# Designing a minibinder for a PIN domain-containing protein

The target, a PIN domain-containing protein: MRVFLDTNILLDCLLERGPLSKDSRLCFKSCVGKGIIMLMSDLSVANINYITRKDYNRAEFNAAILKLTEFVDIVEVGSSYILEALYLDWKDFEDSLQYLSAMQAQADCIVTRNIKDYEASALEVLTPHDFISKYL

The starting binder: MSEEEIEKEGKKLYKKLKKVRKEGASKEEIEKEYKKGEDFLDRVFNSEEFSKVSFFLFLELLALVAVLKEIKKSQ

Computed backbone of the complex, before any changes:
Amino acid sequence: MRVFLDTNILLDCLLERGPLSKDSRLCFKSCVGKGIIMLMSDLSVANINYITRKDYNRAEFNAAILKLTEFVDIVEVGSSYILEALYLDWKDFEDSLQYLSAMQAQADCIVTRNIKDYEASALEVLTPHDFISKYL
Amino acid sequence: MSEEEIEKEGKKLYKKLKKVRKEGASKEEIEKEYKKGEDFLDRVFNSEEFSKVSFFLFLELLALVAVLKEIKKSQ
Repeated sequence: MRVFLDTNILLDCLLERGPLSKDSRLCFKSCVGKGIIMLMSDLSVANINYITRKDYNRAEFNAAILKLTEFVDIVEVGSSYILEALYLDWKDFEDSLQYLSAMQAQADCIVTRNIKDYEASALEVLTPHDFISKYL
Repeated sequence: MSEEEIEKEGKKLYKKLKKVRKEGASKEEIEKEYKKGEDFLDRVFNSEEFSKVSFFLFLELLALVAVLKEIKKSQ
């Protein structure tokens, strides 16, 4: 089973966000324990760097991402996906890129807090809690 | 458990589990260390503490989960 984690799920794991960090970290633990392949887009890595600048200096960020890739595979967003995302015309452009990268990487589902942002997805879209309940 | 206690116990268990696998320890010794790791992770992940530890310590806990999964698969 291949699970795509959106940028916010990764941030919830990296940062202390109370209940959101708990849900995200349980999702990571359950995937590792069951041998479920976790995926993230290369776009997410760049966005995480920008969002976490006040929390991690560059050396800490580099170390965090290097360790994260021991558990999560990075998948690429290609130039053809930019054009396709423009035609899809989703409200959140970044989410459309993540969706297309998940499709190309043959993800079985997308895990996100923001189900509505992915309502047009052809892939199953679940919160961390619902993913654990359904598959774990 | 405090974050410091989680880190110390987790590292001790991880090192021991890797050692018993590498040295070809008896089935009984491997099962004993597996159960210790399993009980520790149950305590940590059933508490509020795991959401409060640093990201790096959380990843160390994930590495322990991965080692236990490998041991279970090979048995």

All structures and binding changes here are computed predictions, unconfirmed by measurement.

1. Could the binder replacements E31→N, S51→G and A66→S weaken the interaction? Yes, they likely weaken it. Binder position 51 trades packing against target K22 for a backbone hydrogen bond with target G18, and binder K69 loses target K34. Positions 31 and 66 have little contact either way, and the cause is unclear. The starting design remains the running best.

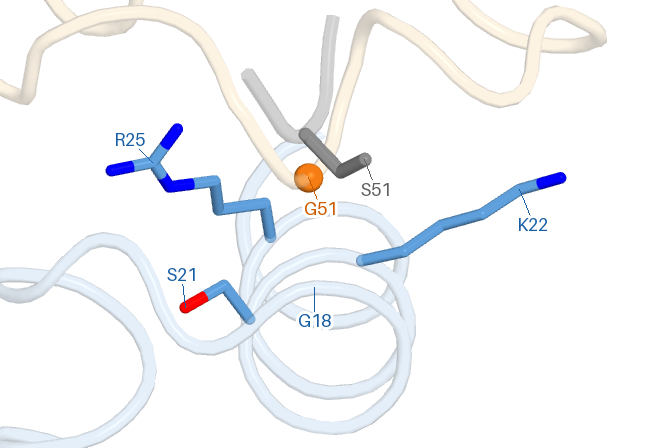
S51→G near target G18 and K22, with the old side chain gray, the new orange and the target blue. Dashes in these pictures mark polar contacts in a single prediction; the description keeps to bonds found in a majority of the models.

2. What would you expect F45→Y, L59→A and V65→T to do to binding? Probably weaken it greatly. No reliable pose emerges. The original side chains meet the target at K29 (binder F45), K67 and F71 (L59), and V32 (V65). Shrinking one and adding hydroxyls to the others plausibly erodes this nonpolar contact.

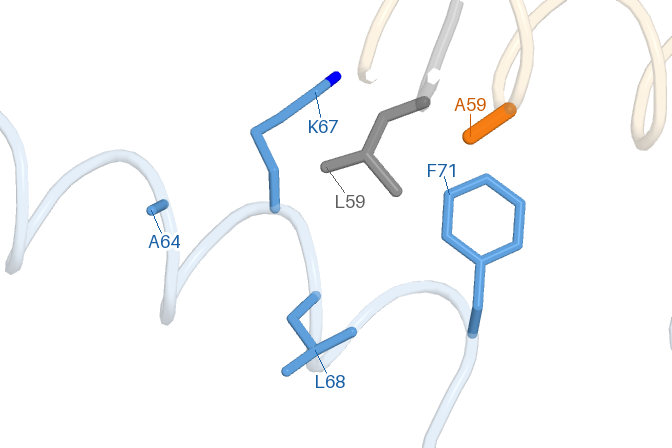
L59→A, overlaid on the earlier pose, near target K67 and F71.

3. What is the net effect of F55→N, F58→Y and A66→Y? A large predicted loss in binding. The binder's placement becomes uncertain. Its F55 lay against target C13, L14, A64 and L68, and its F58 against C13, R25 and F28. This largely hydrophobic patch probably offers little to compensate polar groups for leaving water.

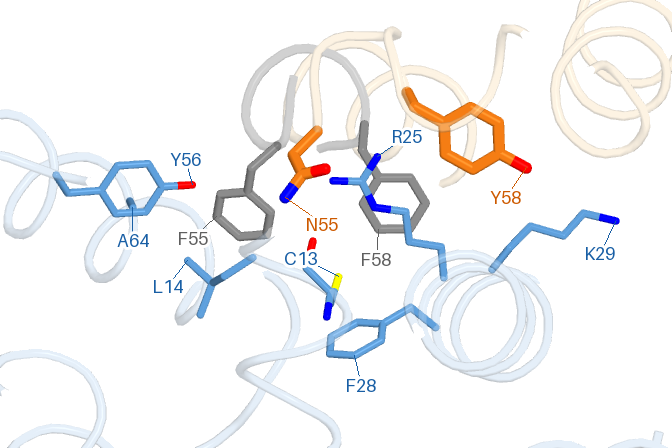
F55→N and F58→Y, overlaid on the earlier pose, near target C13, L14 and F28.

4. How would you rate F50→I, V53→I and K73→R? Beneficial, most likely. Binder I50 gives up target L26 but keeps K22 and R25, and both I50 and I53 retain backbone hydrogen bonds to R25. Binder F45, S51 and V65 pick up target L26, G18 and K29 respectively, so the smaller residue at 50 may let the interface settle. R73 has no lasting contact. All three replacements enter the running best.

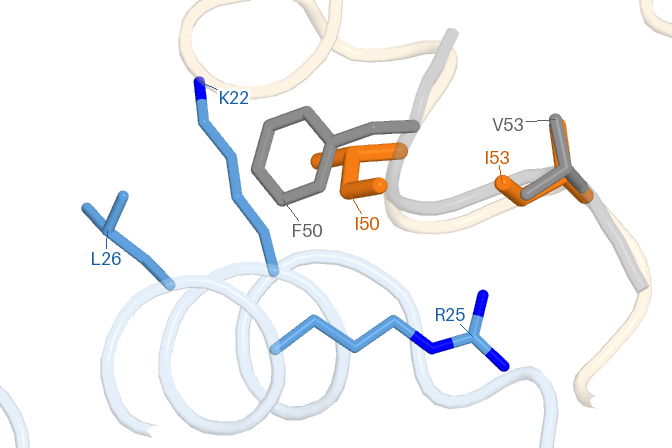
F50→I and V53→I beside target K22, R25 and L26.

5. Do F45→W, S47→Q and K52→R reduce the binder's hold? Yes, the predicted hold is much reduced. Binder F45 lay against target R25, L26 and K29, whereas tryptophan keeps only K29, perhaps because its larger ring fits poorly. Positions 47 and 52 only grazed the target to begin with.

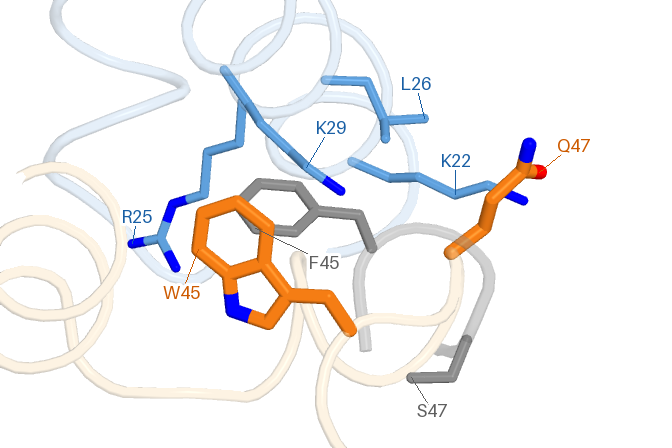
F45→W and S47→Q near target K22, R25, L26 and K29.

6. Could F45→W, I53→N and L62→I weaken the interaction? Yes, they likely weaken it severely. No dependable pose is found. Besides repeating the tryptophan, this round makes a binder loop residue polar and reshapes L62, which rested on target F28, K29 and F71. Isoleucine branches nearer the backbone and may fit that surface less well.

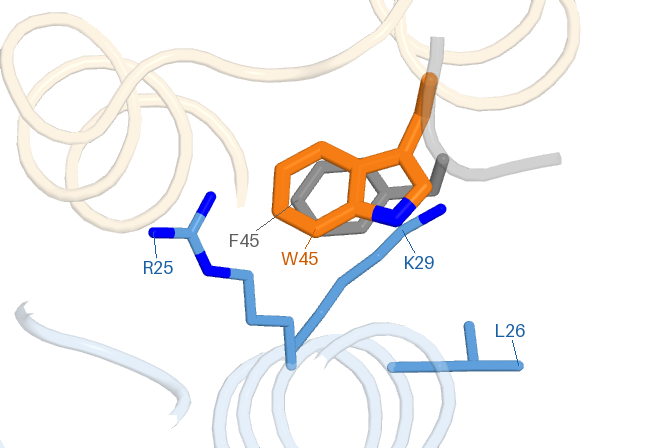
F45→W near target R25, L26 and K29.

7. What might F55→H, L59→V and V65→H do to binding? Probably weaken it greatly. Binder positions 55, 59 and 65 keep their packing partners, and the histidines add hydrogen bonds to the target backbone: H55 at C13 and A64, H65 at K29. These may not repay the cost of burying polar rings. Binder E3 also approaches the like-charged target E16.

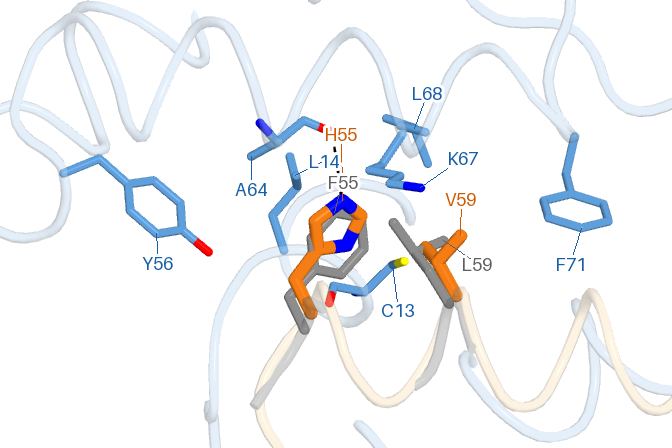
F55→H and L59→V near target C13, A64, K67 and F71.

8. What is the net effect of F45→R, K52→N and F55→M? A steep predicted loss in binding. The model cannot place the binder with confidence. Arginine would bring positive charge beside target R25 and K29, while flexible methionine may fill the site by target C13 and L14 less well than a flat ring.

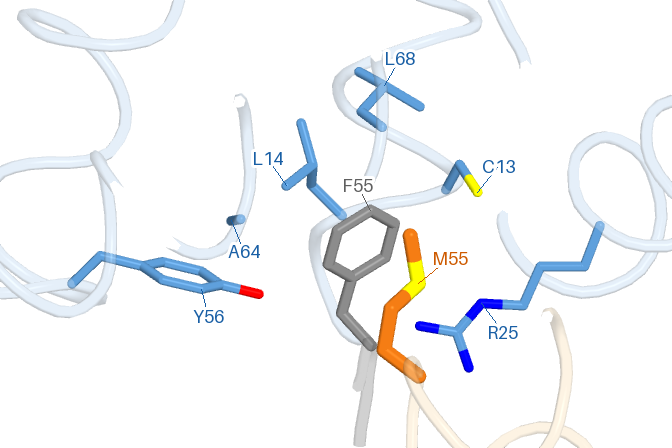
F55→M, overlaid on the earlier pose, near target C13, L14 and L68.

9. How would you rate I53→W, S54→W and V65→W? Very harmful, most likely. The pose is left unresolved. Binder loop residues 53 and 54 sat by target R25, and V65 against target K29 and V32. Three bulky rings may simply crowd these sites.

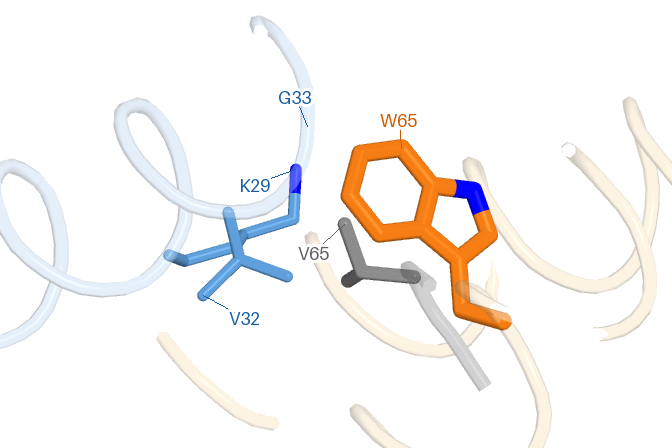
V65→W near target K29, V32 and G33.

10. Do E48→V, F56→T and L59→I loosen the binder's hold? Yes, the predicted hold is reduced. Binder E48 loses its salt bridge to target K22, and threonine only skims the target where F56 covered A63 and A64. Binder I59 keeps target K67 and F71 and adds L68, so the other two replacements are likelier causes.

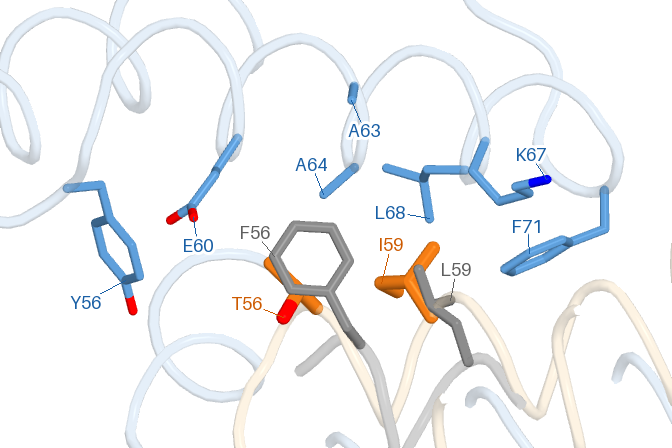
L59→I and F56→T near target A63, A64, K67 and F71.

11. Could L41→Q, F45→L and L62→S weaken the interaction? Yes, they likely weaken it sharply. The binder adopts another pose: its L45 meets target G33, Q41 loses a light touch on K29, and S62 keeps only F71. The larger hydrophobic residues at 45 and 62 may have fixed its position.

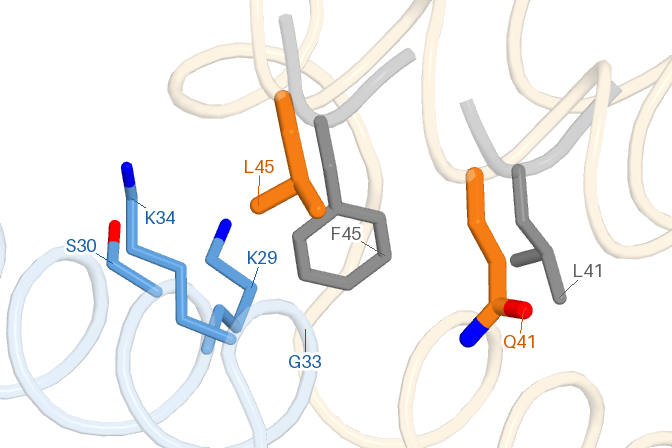
F45→L and L41→Q near target K29 and G33, with the old binder overlaid on the new pose.

12. What would you expect from F55→W, F58→Y and V65→I? Probably much weaker binding. No trustworthy pose results. Each replacement enlarges a contacting side chain, and the site around target C13, shared by binder F55 and F58, may have little room to spare.

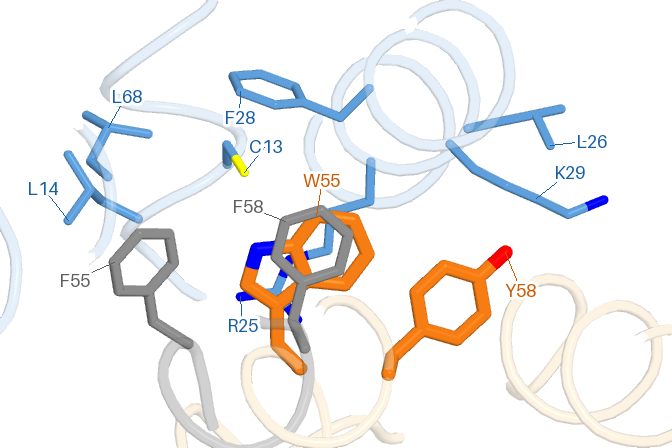
F55→W and F58→Y, overlaid on the earlier pose, near target C13, L14 and F28.

13. What is the net effect of K52→L, L59→Y and L62→A? A large predicted loss in binding. The arrangement of the complex is uncertain. Both binder leucines touched target F71; tyrosine may crowd one site while alanine underfills the other. Binder K52 only brushed target E16.

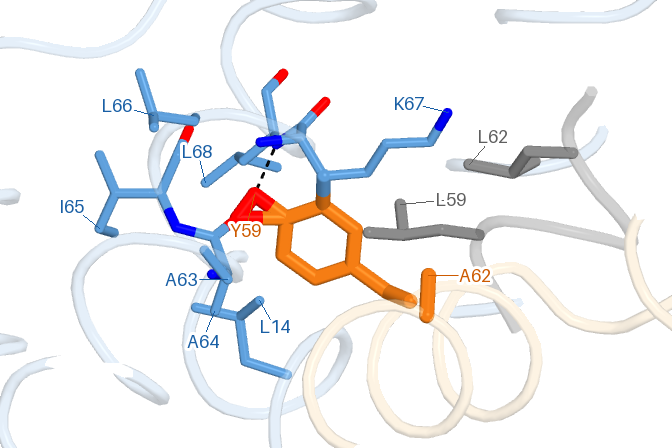
L59→Y and L62→A with target A64, K67 and L68.

14. How would you rate N46→G, I53→V and V65→T? Very harmful, most likely. The binder shifts. Its position 46 loses a backbone hydrogen bond to target K22, position 53 bonds to K29 instead of R25, and T65 leaves K29 and V32. Valine served at 53 in the starting design, so suspicion falls more on the helix-loosening glycine or the polar threonine.

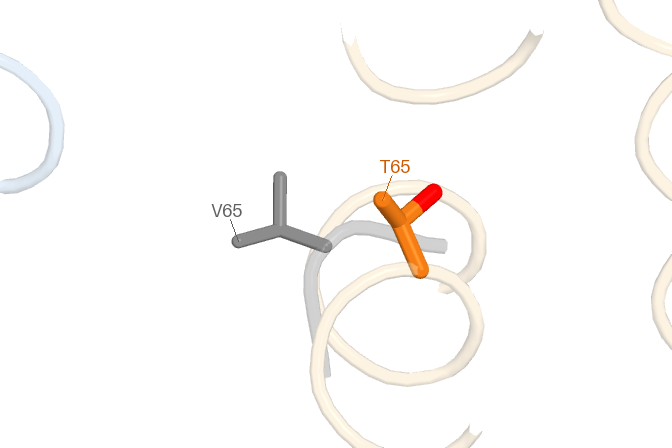
V65→T, with the old binder overlaid on the new pose and no target residue close enough to draw.

15. Do E48→Y, I50→T and F55→Y reduce the binder's hold? Yes, the predicted hold is far weaker. No convincing pose appears. The replacements remove the charge paired with target K22, shrink the side chain against K22 and R25, and add a hydroxyl to the hydrophobic site by target L14; any could contribute.

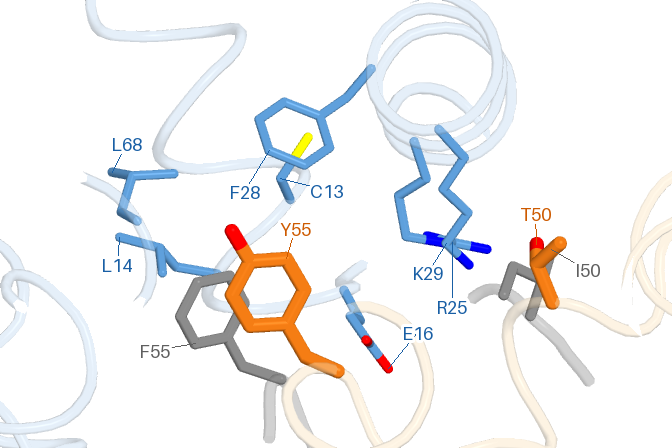
F55→Y and I50→T near target C13, L14 and R25.

16. Could V20→L, S51→G and A63→S weaken the interaction? Unlikely; they should strengthen it. Binder G51 bonds backbone to backbone with target G18, and binder L62 trades target K29 for V32. L20 has no lasting target contact, and S63 only grazes target F71. The same glycine bond appeared in round 1 alongside a predicted loss, so it cannot alone explain the gain. All three replacements enter the running best.

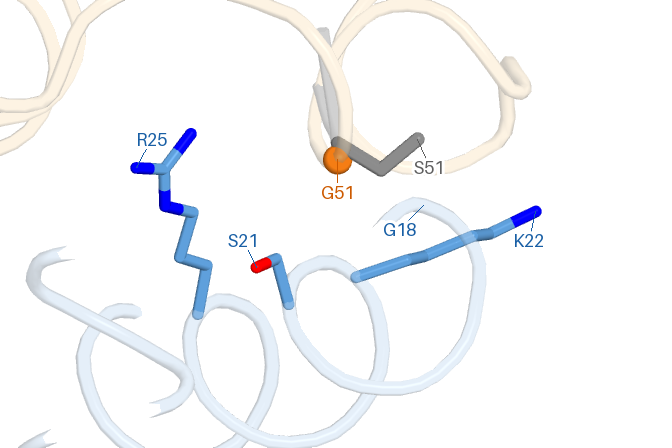
S51→G beside target G18, S21 and K22.

17. What might F45→Y, I53→V and L62→Q do to binding? Probably weaken it greatly. The binder moves, with Y45 hydrogen-bonding to the target backbone at K29 and G33, V53 bonding to K29 instead of R25, and Q62 losing target F28. The new polar bonds apparently cannot make up for the lost packing.

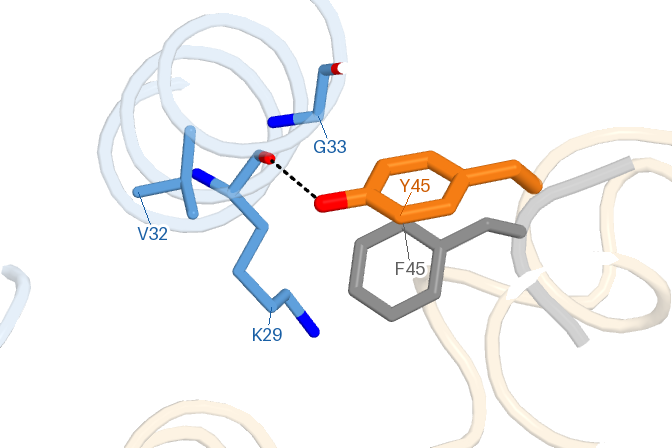
F45→Y near target K29, V32 and G33, with the old binder overlaid on the new pose.

The best design overall comes from round 16 and carries V20→L, F50→I, S51→G, V53→I, A63→S and K73→R. It has a confidently modelled interface and is predicted to bind better than the start.

Its sequence: MSEEEIEKEGKKLYKKLKKLRKEGASKEEIEKEYKKGEDFLDRVFNSEEIGKISFFLFLELLSLVAVLKEIKRSQ

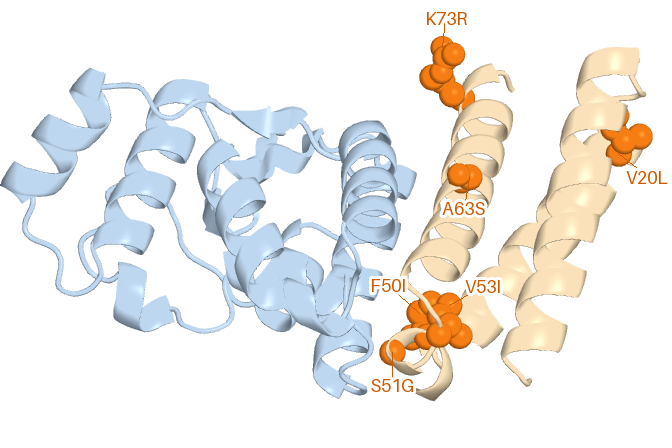
The final complex, with the target pale blue, the binder pale orange and the changed side chains as orange spheres.

The predictions favor a closely fitted hydrophobic face on the binder's fourth helix: F55 and F58 around target C13, F56 over target A63 and A64, L59 and L62 against target F71, and V65 by target V32. They also favor binder F45 against target R25, L26 and K29, and isoleucines at 50 and 53, whose backbones bond to R25.

Around that core, acidic binder D42 and E48 pair with target K29 and K22, while the backbones of binder N46 and G51 bond to target K22 and G18.

The changes to avoid appear to be polar, bulkier or much smaller side chains in the core, even when they add hydrogen bonds. Every variant altering binder position 45, 55, 58, 62 or 65 is predicted to bind far worse, although replacements always came in groups, leaving each one's share uncertain.